Tuning a nanobody against a DUF721 protein

The target is a DUF721 domain-containing protein from Nevskiaceae, possibly one domain of a longer chain. Its site is mostly helical, mixing hydrophobic and charged side chains, with strands and loops at the margins.

Target sequence: MNPQKFDGKPIGDWLRQQPSELRGLLDRARLLADINRALPSWSAEPWVALIRVANVRGETLVIHARTAAALVPLRYRSTALLAWLNQRFCLGCTKTEAKVKPEPAR

Starting nanobody: QVQLVESGGGLVQAGGSLRLSCVVSGSISGIYVMGWYRQAPGKQRELVAAISSDGETLYVDSVKGRFTISKDNAKKTVYLQMNSLKPEDTADYFCNLFNFGNSIYAVWGQGTQVTVSS

All structures and binding outcomes here come from computation, and none has been measured. Numbering runs sequentially along each chain, without an antibody scheme. Each candidate changes the binder and is compared with the baseline, the best design so far, replacing it only on a predicted gain.

The first candidate changes asparagine 102 to phenylalanine in CDR3, and predicted affinity is about the same. The asparagine only grazes target Arg106, and the ring finds no lasting partner, so the extra hydrophobic surface seems to go unused.

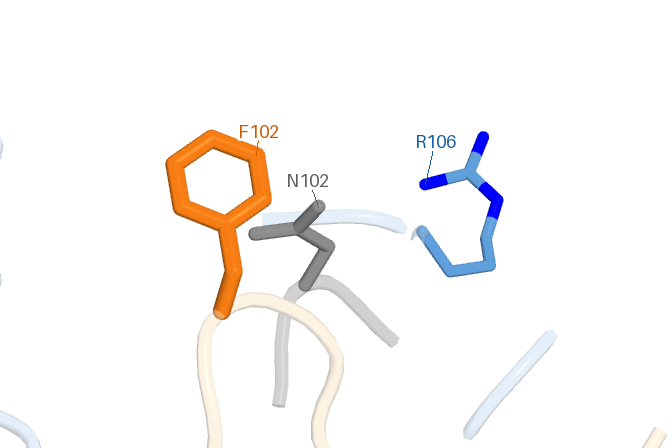
Asparagine 102 to phenylalanine near target Arg106, with the old side chain gray, the new one orange and target residues blue. Dashes in these pictures mark polar contacts in a single prediction; the text follows the consensus of the predictions, so the two can differ.

Changing serine 29 to valine in CDR1 and isoleucine 104 to threonine in CDR3 also leaves computed binding level. Val29 gives up a faint contact with target Arg106, while Thr104 still rests on target Ile11. The binder shifts, trading some contacts for others.

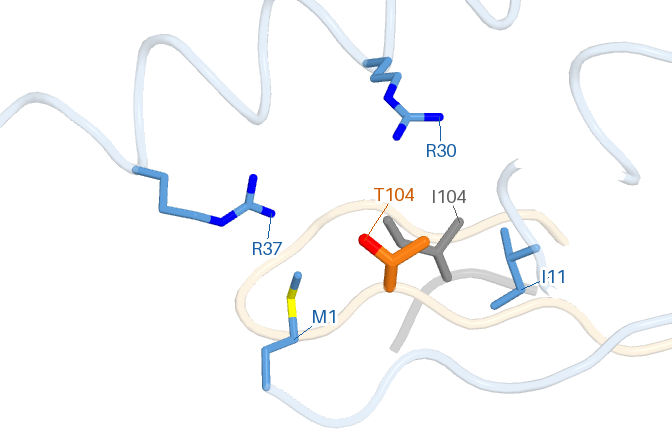
Isoleucine 104 to threonine, with target Ile11, Arg30 and Arg37.

With isoleucine 31 to leucine in CDR1 and alanine 106 to serine in CDR3, predicted affinity is lower. Leu31 keeps target Leu32 and Ala33 but loses Ala29, and Ser106 leaves target Trp14 for Phe6. Either a poorer fit on the helix or a hydroxyl among aromatic rings could be responsible.

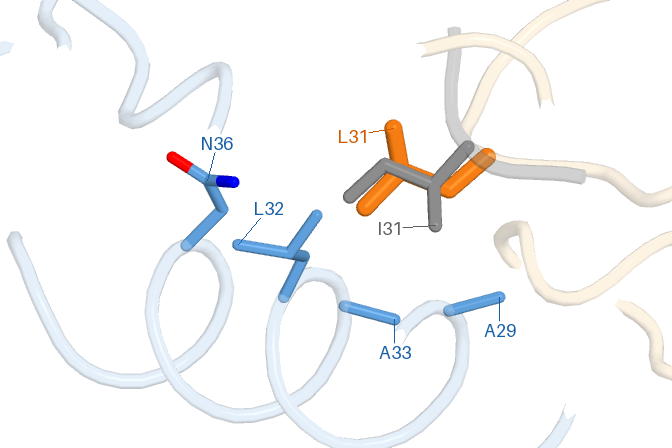
Isoleucine 31 to leucine, with target Ala29, Leu32, Ala33 and Asn36.

Serine 29 to threonine, leucine 58 to aspartate in CDR2 and phenylalanine 100 to leucine in CDR3 together bring a large predicted loss. The complex cannot be placed reliably, so the new contacts are unknown. The original Leu58 lies against target Glu21, Leu22 and Leu25, an unlikely home for a negative charge, and Phe100 covers target Leu15, Leu26, Ala29 and Arg30.

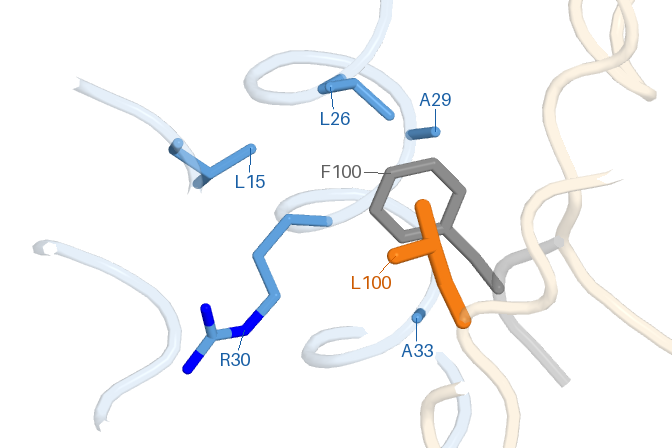
Phenylalanine 100 to leucine, with target Leu15, Leu26, Ala29 and Arg30.

Next comes leucine 58 to valine alone, and computed binding goes up. The shorter side chain keeps target Leu25 and releases Glu21 and Leu22, while binder Leu47 reaches target Pro19 and binder Ile104 reaches target Phe6. The binder may seat better overall, though the local contacts alone do not explain the gain. Val58 enters the baseline.

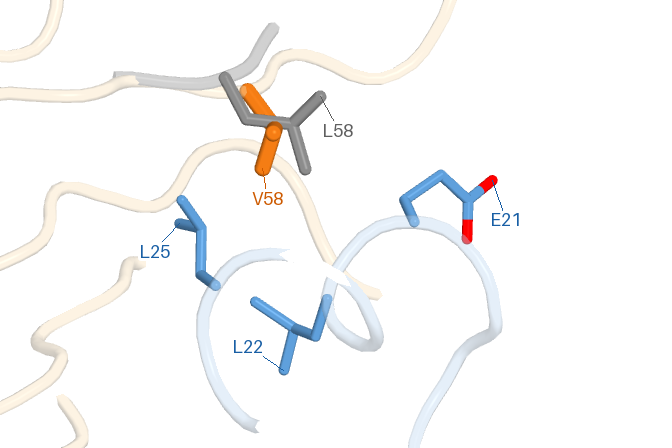
Leucine 58 to valine, with target Glu21, Leu22 and Leu25.

A CDR3 candidate with phenylalanine 98 to tryptophan, phenylalanine 100 to tryptophan and asparagine 102 to glutamine is predicted to bind more weakly. Trp98 adds target Phe6 and Ile11 but drops Gln18, Trp100 loses target Leu26, and Gln102 has no stable partner. The two larger rings may be more than this surface accommodates.

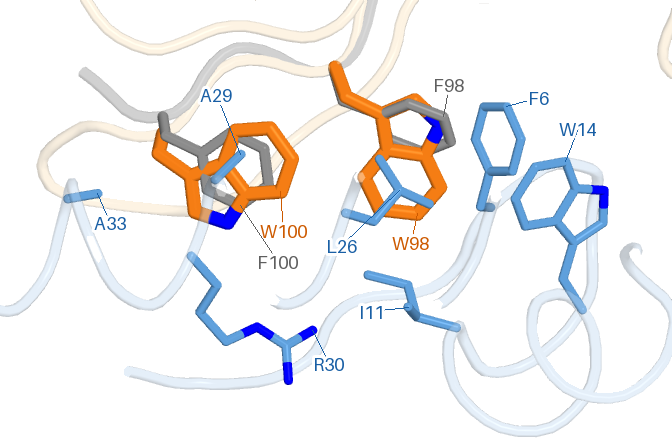
Phenylalanines 98 and 100 to tryptophan, the old binder overlaid on the new pose, with target Phe6, Trp14, Leu26 and Arg30.

For phenylalanine 100 to asparagine, asparagine 102 to aspartate and tyrosine 105 to glutamate, predicted affinity is far lower. Asn100 holds none of the ring's contacts with target Leu26, Ala29, Arg30 and Ala33, and the binder moves. Asp102 only brushes target Arg30 and Glu105 meets target Gln4, probably poor compensation for the lost hydrophobic cover.

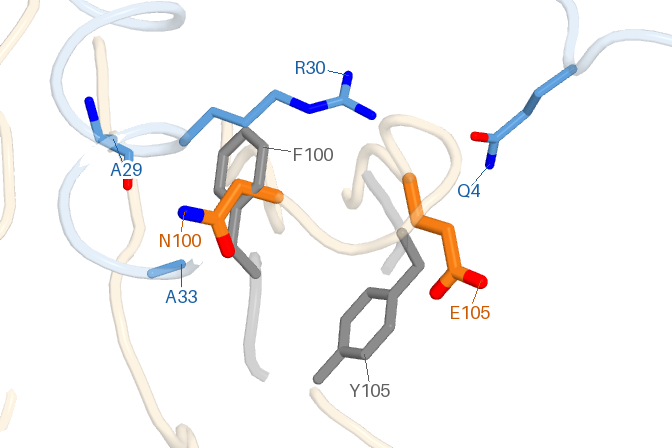
Phenylalanine 100 to asparagine and tyrosine 105 to glutamate, the old binder overlaid on the new pose, with target Gln4, Ala29, Arg30 and Ala33.

Combining phenylalanine 98 to tryptophan, phenylalanine 100 to tyrosine and alanine 106 to methionine makes little predicted difference. Trp98 keeps target Trp14 and Leu26, Tyr100 keeps target Ala29, Arg30 and Ala33, and Met106 comes away from target Trp14. Tryptophan can evidently be tolerated at 98, which casts some suspicion on Trp100 in the earlier loss.

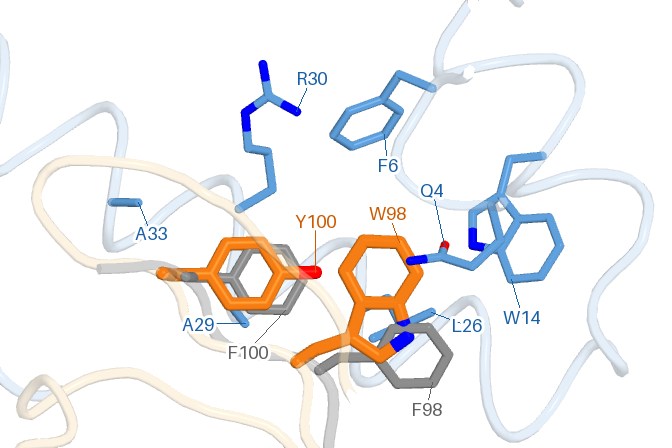
Phenylalanine 100 to tyrosine and phenylalanine 98 to tryptophan, with target Trp14, Leu26, Ala29 and Arg30.

Serine 52 to alanine in CDR2, phenylalanine 98 to valine and asparagine 102 to arginine leave predicted affinity essentially unchanged. Ala52 settles against target Leu25, Val98 exchanges target Gln18 for Leu15, and Arg102 only skims target Arg37. Framework Tyr37 of the binder now meets target Trp14 and hydrogen-bonds to Gln18, perhaps making up for the missing ring.

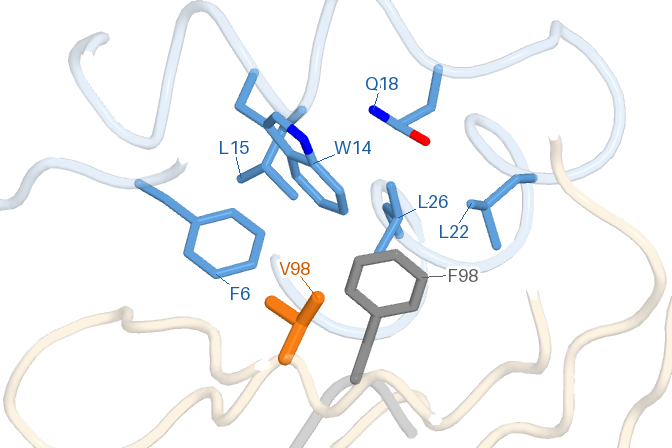
Phenylalanine 98 to valine, with target Trp14, Leu15, Gln18 and Leu26.

Computed binding goes down sharply with alanine 50 to valine and isoleucine 51 to valine in CDR2, plus tyrosine 105 to phenylalanine. Val50 presses on target Leu22, while Val51 and Phe105 lose faint contacts with target Leu25 and Phe6, respectively. Binder Leu47 leaves target Pro19, and binder Phe98 leaves target Gln18. Crowding at 50 is possible, but these modest differences hardly account for so large a drop.

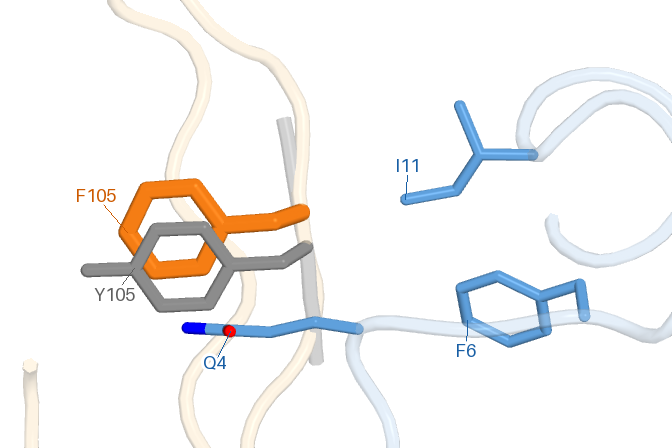
Tyrosine 105 to phenylalanine, with target Gln4, Phe6 and Ile11.

The candidate with serine 52 to asparagine, phenylalanine 100 to tyrosine and tyrosine 105 to histidine is predicted to bind about as tightly as the baseline. In a shifted pose, Asn52 lies against target Leu25 and His105 is disengaged. Tyr100 covers target Ala29, Arg30 and Ala33 and hydrogen-bonds to the Leu26 backbone, so tyrosine again looks an acceptable substitute.

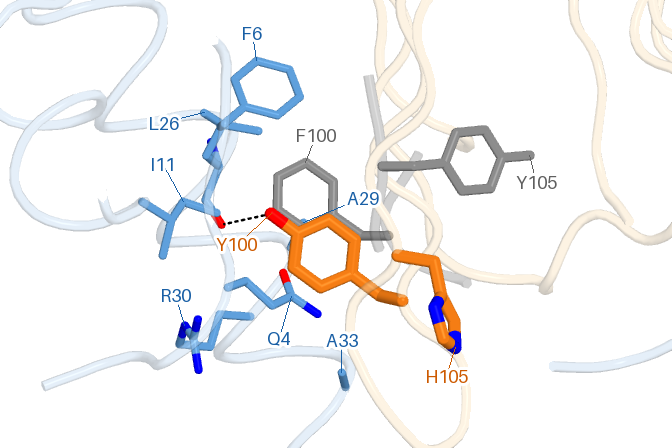
Phenylalanine 100 to tyrosine and tyrosine 105 to histidine, with target Phe6, Leu26, Ala29 and Arg30.

Phenylalanine 100 to leucine, on its own, gives a predicted loss. The ring spans target Leu26, Ala29, Arg30 and Ala33, whereas leucine reaches only Ala29. Hydrophobicity alone is apparently insufficient, and a broad, flat side chain seems needed to cover these helical turns.

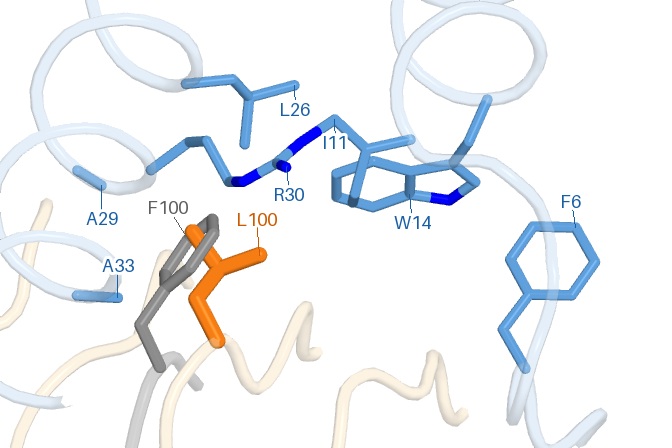
Phenylalanine 100 to leucine, with target Leu26, Ala29, Arg30 and Ala33.

In CDR1, isoleucine 28 to arginine, glycine 30 to asparagine and valine 33 to tyrosine make predicted affinity much lower. Arg28 has no lasting partner, but Asn30 meets target Arg52 and hydrogen-bonds to Glu103. Tyr33 keeps target Leu25 and Leu26, adding Ala29 and a hydrogen bond to the Leu25 backbone. The richer contacts do not explain the loss, though a bulky ring in a valine's space could cause strain.

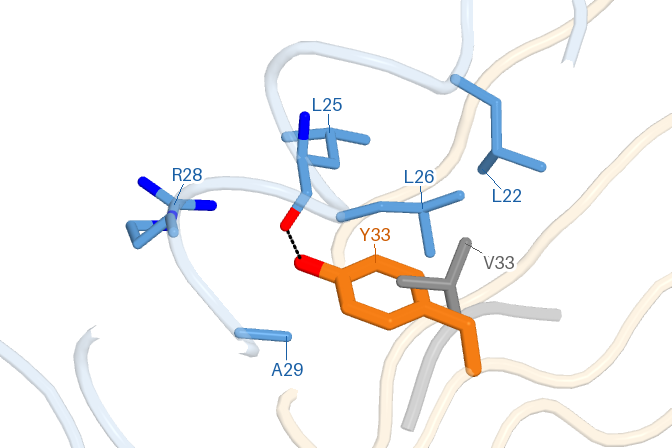
Valine 33 to tyrosine, with target Leu25, Leu26, Arg28 and Ala29.

Pairing phenylalanine 100 to isoleucine with isoleucine 104 to leucine sends computed binding down. Leu104 extends its reach to target Gln4 and Lys5, but Ile100 gives up target Leu26 and Ala33, and binder Phe98 comes off target Gln18 and Leu26. This fits the leucine result at 100, although the two changes cannot be separated.

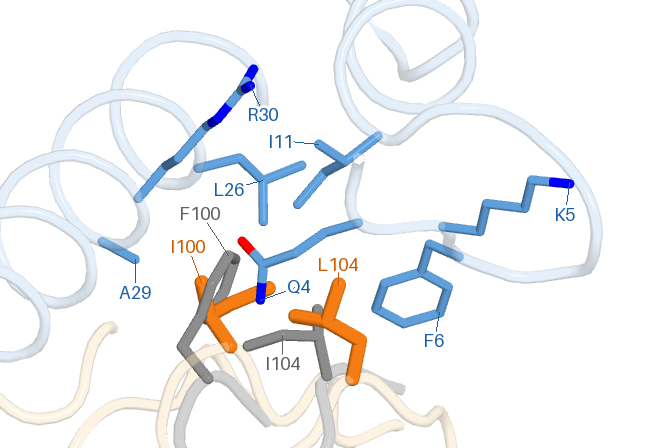
Phenylalanine 100 to isoleucine and isoleucine 104 to leucine, with target Gln4, Phe6, Leu26 and Arg30.

Glycine 30 to proline with serine 52 to alanine produces no clear predicted gain or loss. Pro30 firms up a glancing contact with target Arg52, and Ala52 does likewise with target Leu25. Binder Ile104 loses target Phe6, and these small effects may cancel.

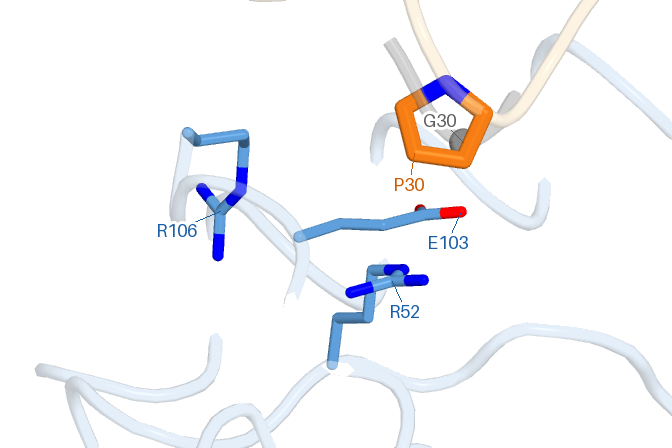
Glycine 30 to proline, with target Arg52, Glu103 and Arg106.

With serine 53 to aspartate in CDR2 and serine 103 to threonine in CDR3, predicted affinity is higher. Neither serine holds the target, and nor does Thr103, but Asp53 forms a salt bridge with target Arg28, against which binder Asp54 now also rests. That charge pairing is the likelier cause, and both changes are carried forward.

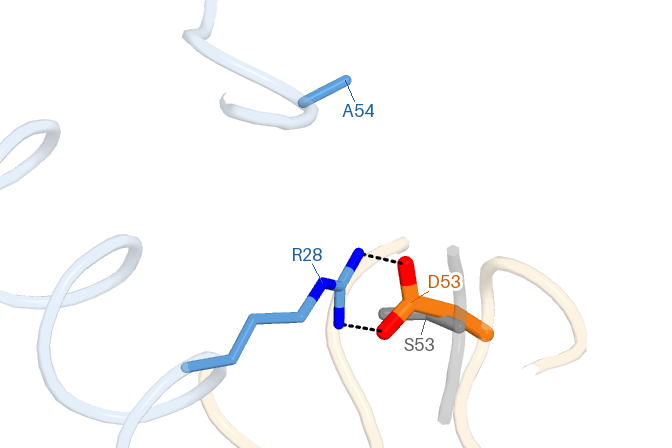
Serine 53 to aspartate, with target Arg28 and Ala54.

A candidate carrying glycine 30 to lysine, isoleucine 51 to glutamate and phenylalanine 98 to tyrosine is predicted to bind more tightly. Tyr98 retains target Trp14, Gln18 and Leu26, adds Leu22 and hydrogen-bonds to Gln18, as suits a ring with a polar tip. Lys30 lies along target Arg52, Glu51 remains marginal, and the backbone of binder Gly101 gains a hydrogen bond to target Arg37. No single change can be credited, and all three join the baseline.

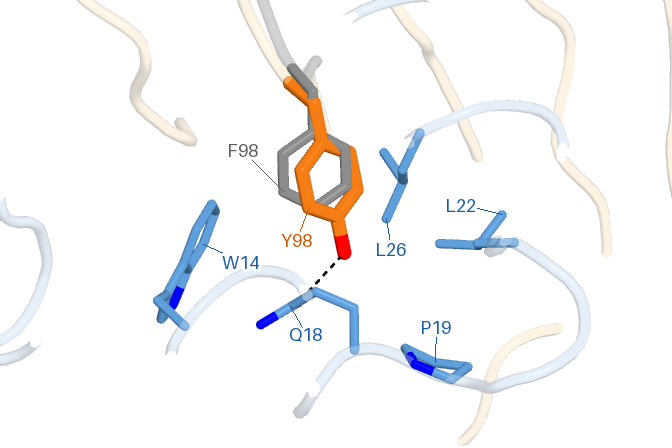
Phenylalanine 98 to tyrosine, with target Trp14, Gln18, Leu22 and Leu26.

Lysine 30 to arginine with aspartate 53 back to serine gives a large predicted loss. Arg30 makes a salt bridge with target Glu103 but brings its positive charge close to target Arg52. Ser53 forfeits the bridge to target Arg28, and binder Asp54 loses both its close fit against Arg28 and its hydrogen bond to target Asn55. Repulsion and the weakened acidic pair may both contribute.

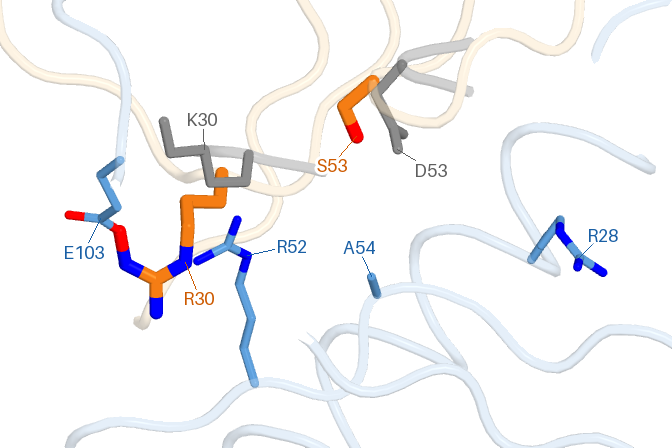
Lysine 30 to arginine and aspartate 53 to serine, with target Arg28, Arg52 and Glu103.

After valine 58 to phenylalanine and threonine 103 to tyrosine, computed binding stays roughly where it is. Phe58 trades target Leu25 for Glu21, and Tyr103 turns a faint contact with target Gln4 into a firmer one. Binder Leu47 and Val60 lose target Pro19 and Glu21, respectively, perhaps offsetting any benefit.

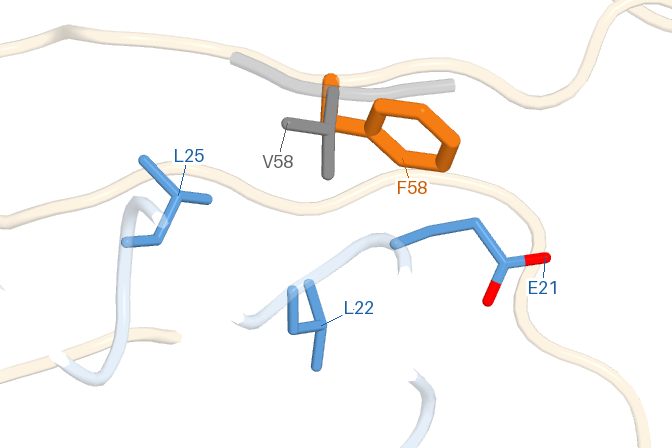
Valine 58 to phenylalanine, with target Glu21, Leu22 and Leu25.

The best design therefore carries Lys30, Glu51, Asp53, Val58, Tyr98 and Thr103. Its predicted affinity is far higher than the starting nanobody's, and its interface is modelled with confidence.

Final nanobody: QVQLVESGGGLVQAGGSLRLSCVVSGSISKIYVMGWYRQAPGKQRELVAAESDDGETVYVDSVKGRFTISKDNAKKTVYLQMNSLKPEDTADYFCNLYNFGNTIYAVWGQGTQVTVSS

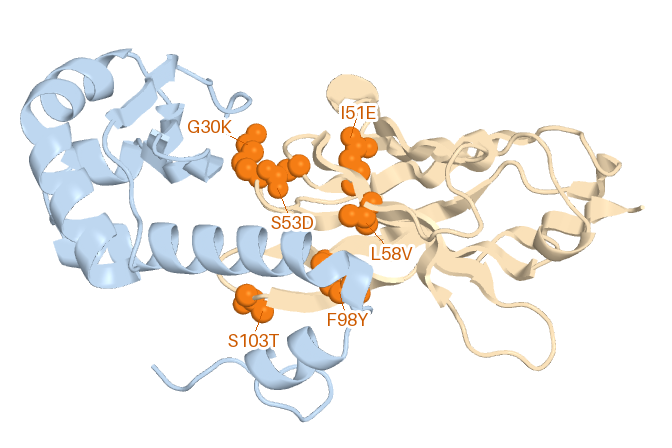
The whole final complex, target pale blue and binder pale orange, with side chains that differ from the start as orange spheres.

Against this target, the predictions favor a hydrophobic center with matched polar groups around it. Binder position 100 wants phenylalanine, or tyrosine, across target Leu26, Ala29, Arg30 and Ala33. Position 98 is more forgiving, with tyrosine offering both cover for target Trp14, Leu22 and Leu26 and a hydrogen bond to Gln18. Compact hydrophobic residues suit binder positions 31, 33 and 58 along the helical stretch from target Leu25 to Leu32, while binder Ile104, Tyr105 and Ala106 cover the patch of target Phe6, Ile11 and Trp14. At the edge, aspartates at binder positions 53 and 54 answer target Arg28.

The clearest thing to avoid is losing the aromatic ring at binder position 100. Tryptophan there, extra bulk at 33 or 50, an acid at 58, serine at 106 and arginine at 30 all accompany predicted losses, though only alongside other changes. Positions 52 and 102 appear tolerant, and added contacts do not by themselves mean tighter predicted binding.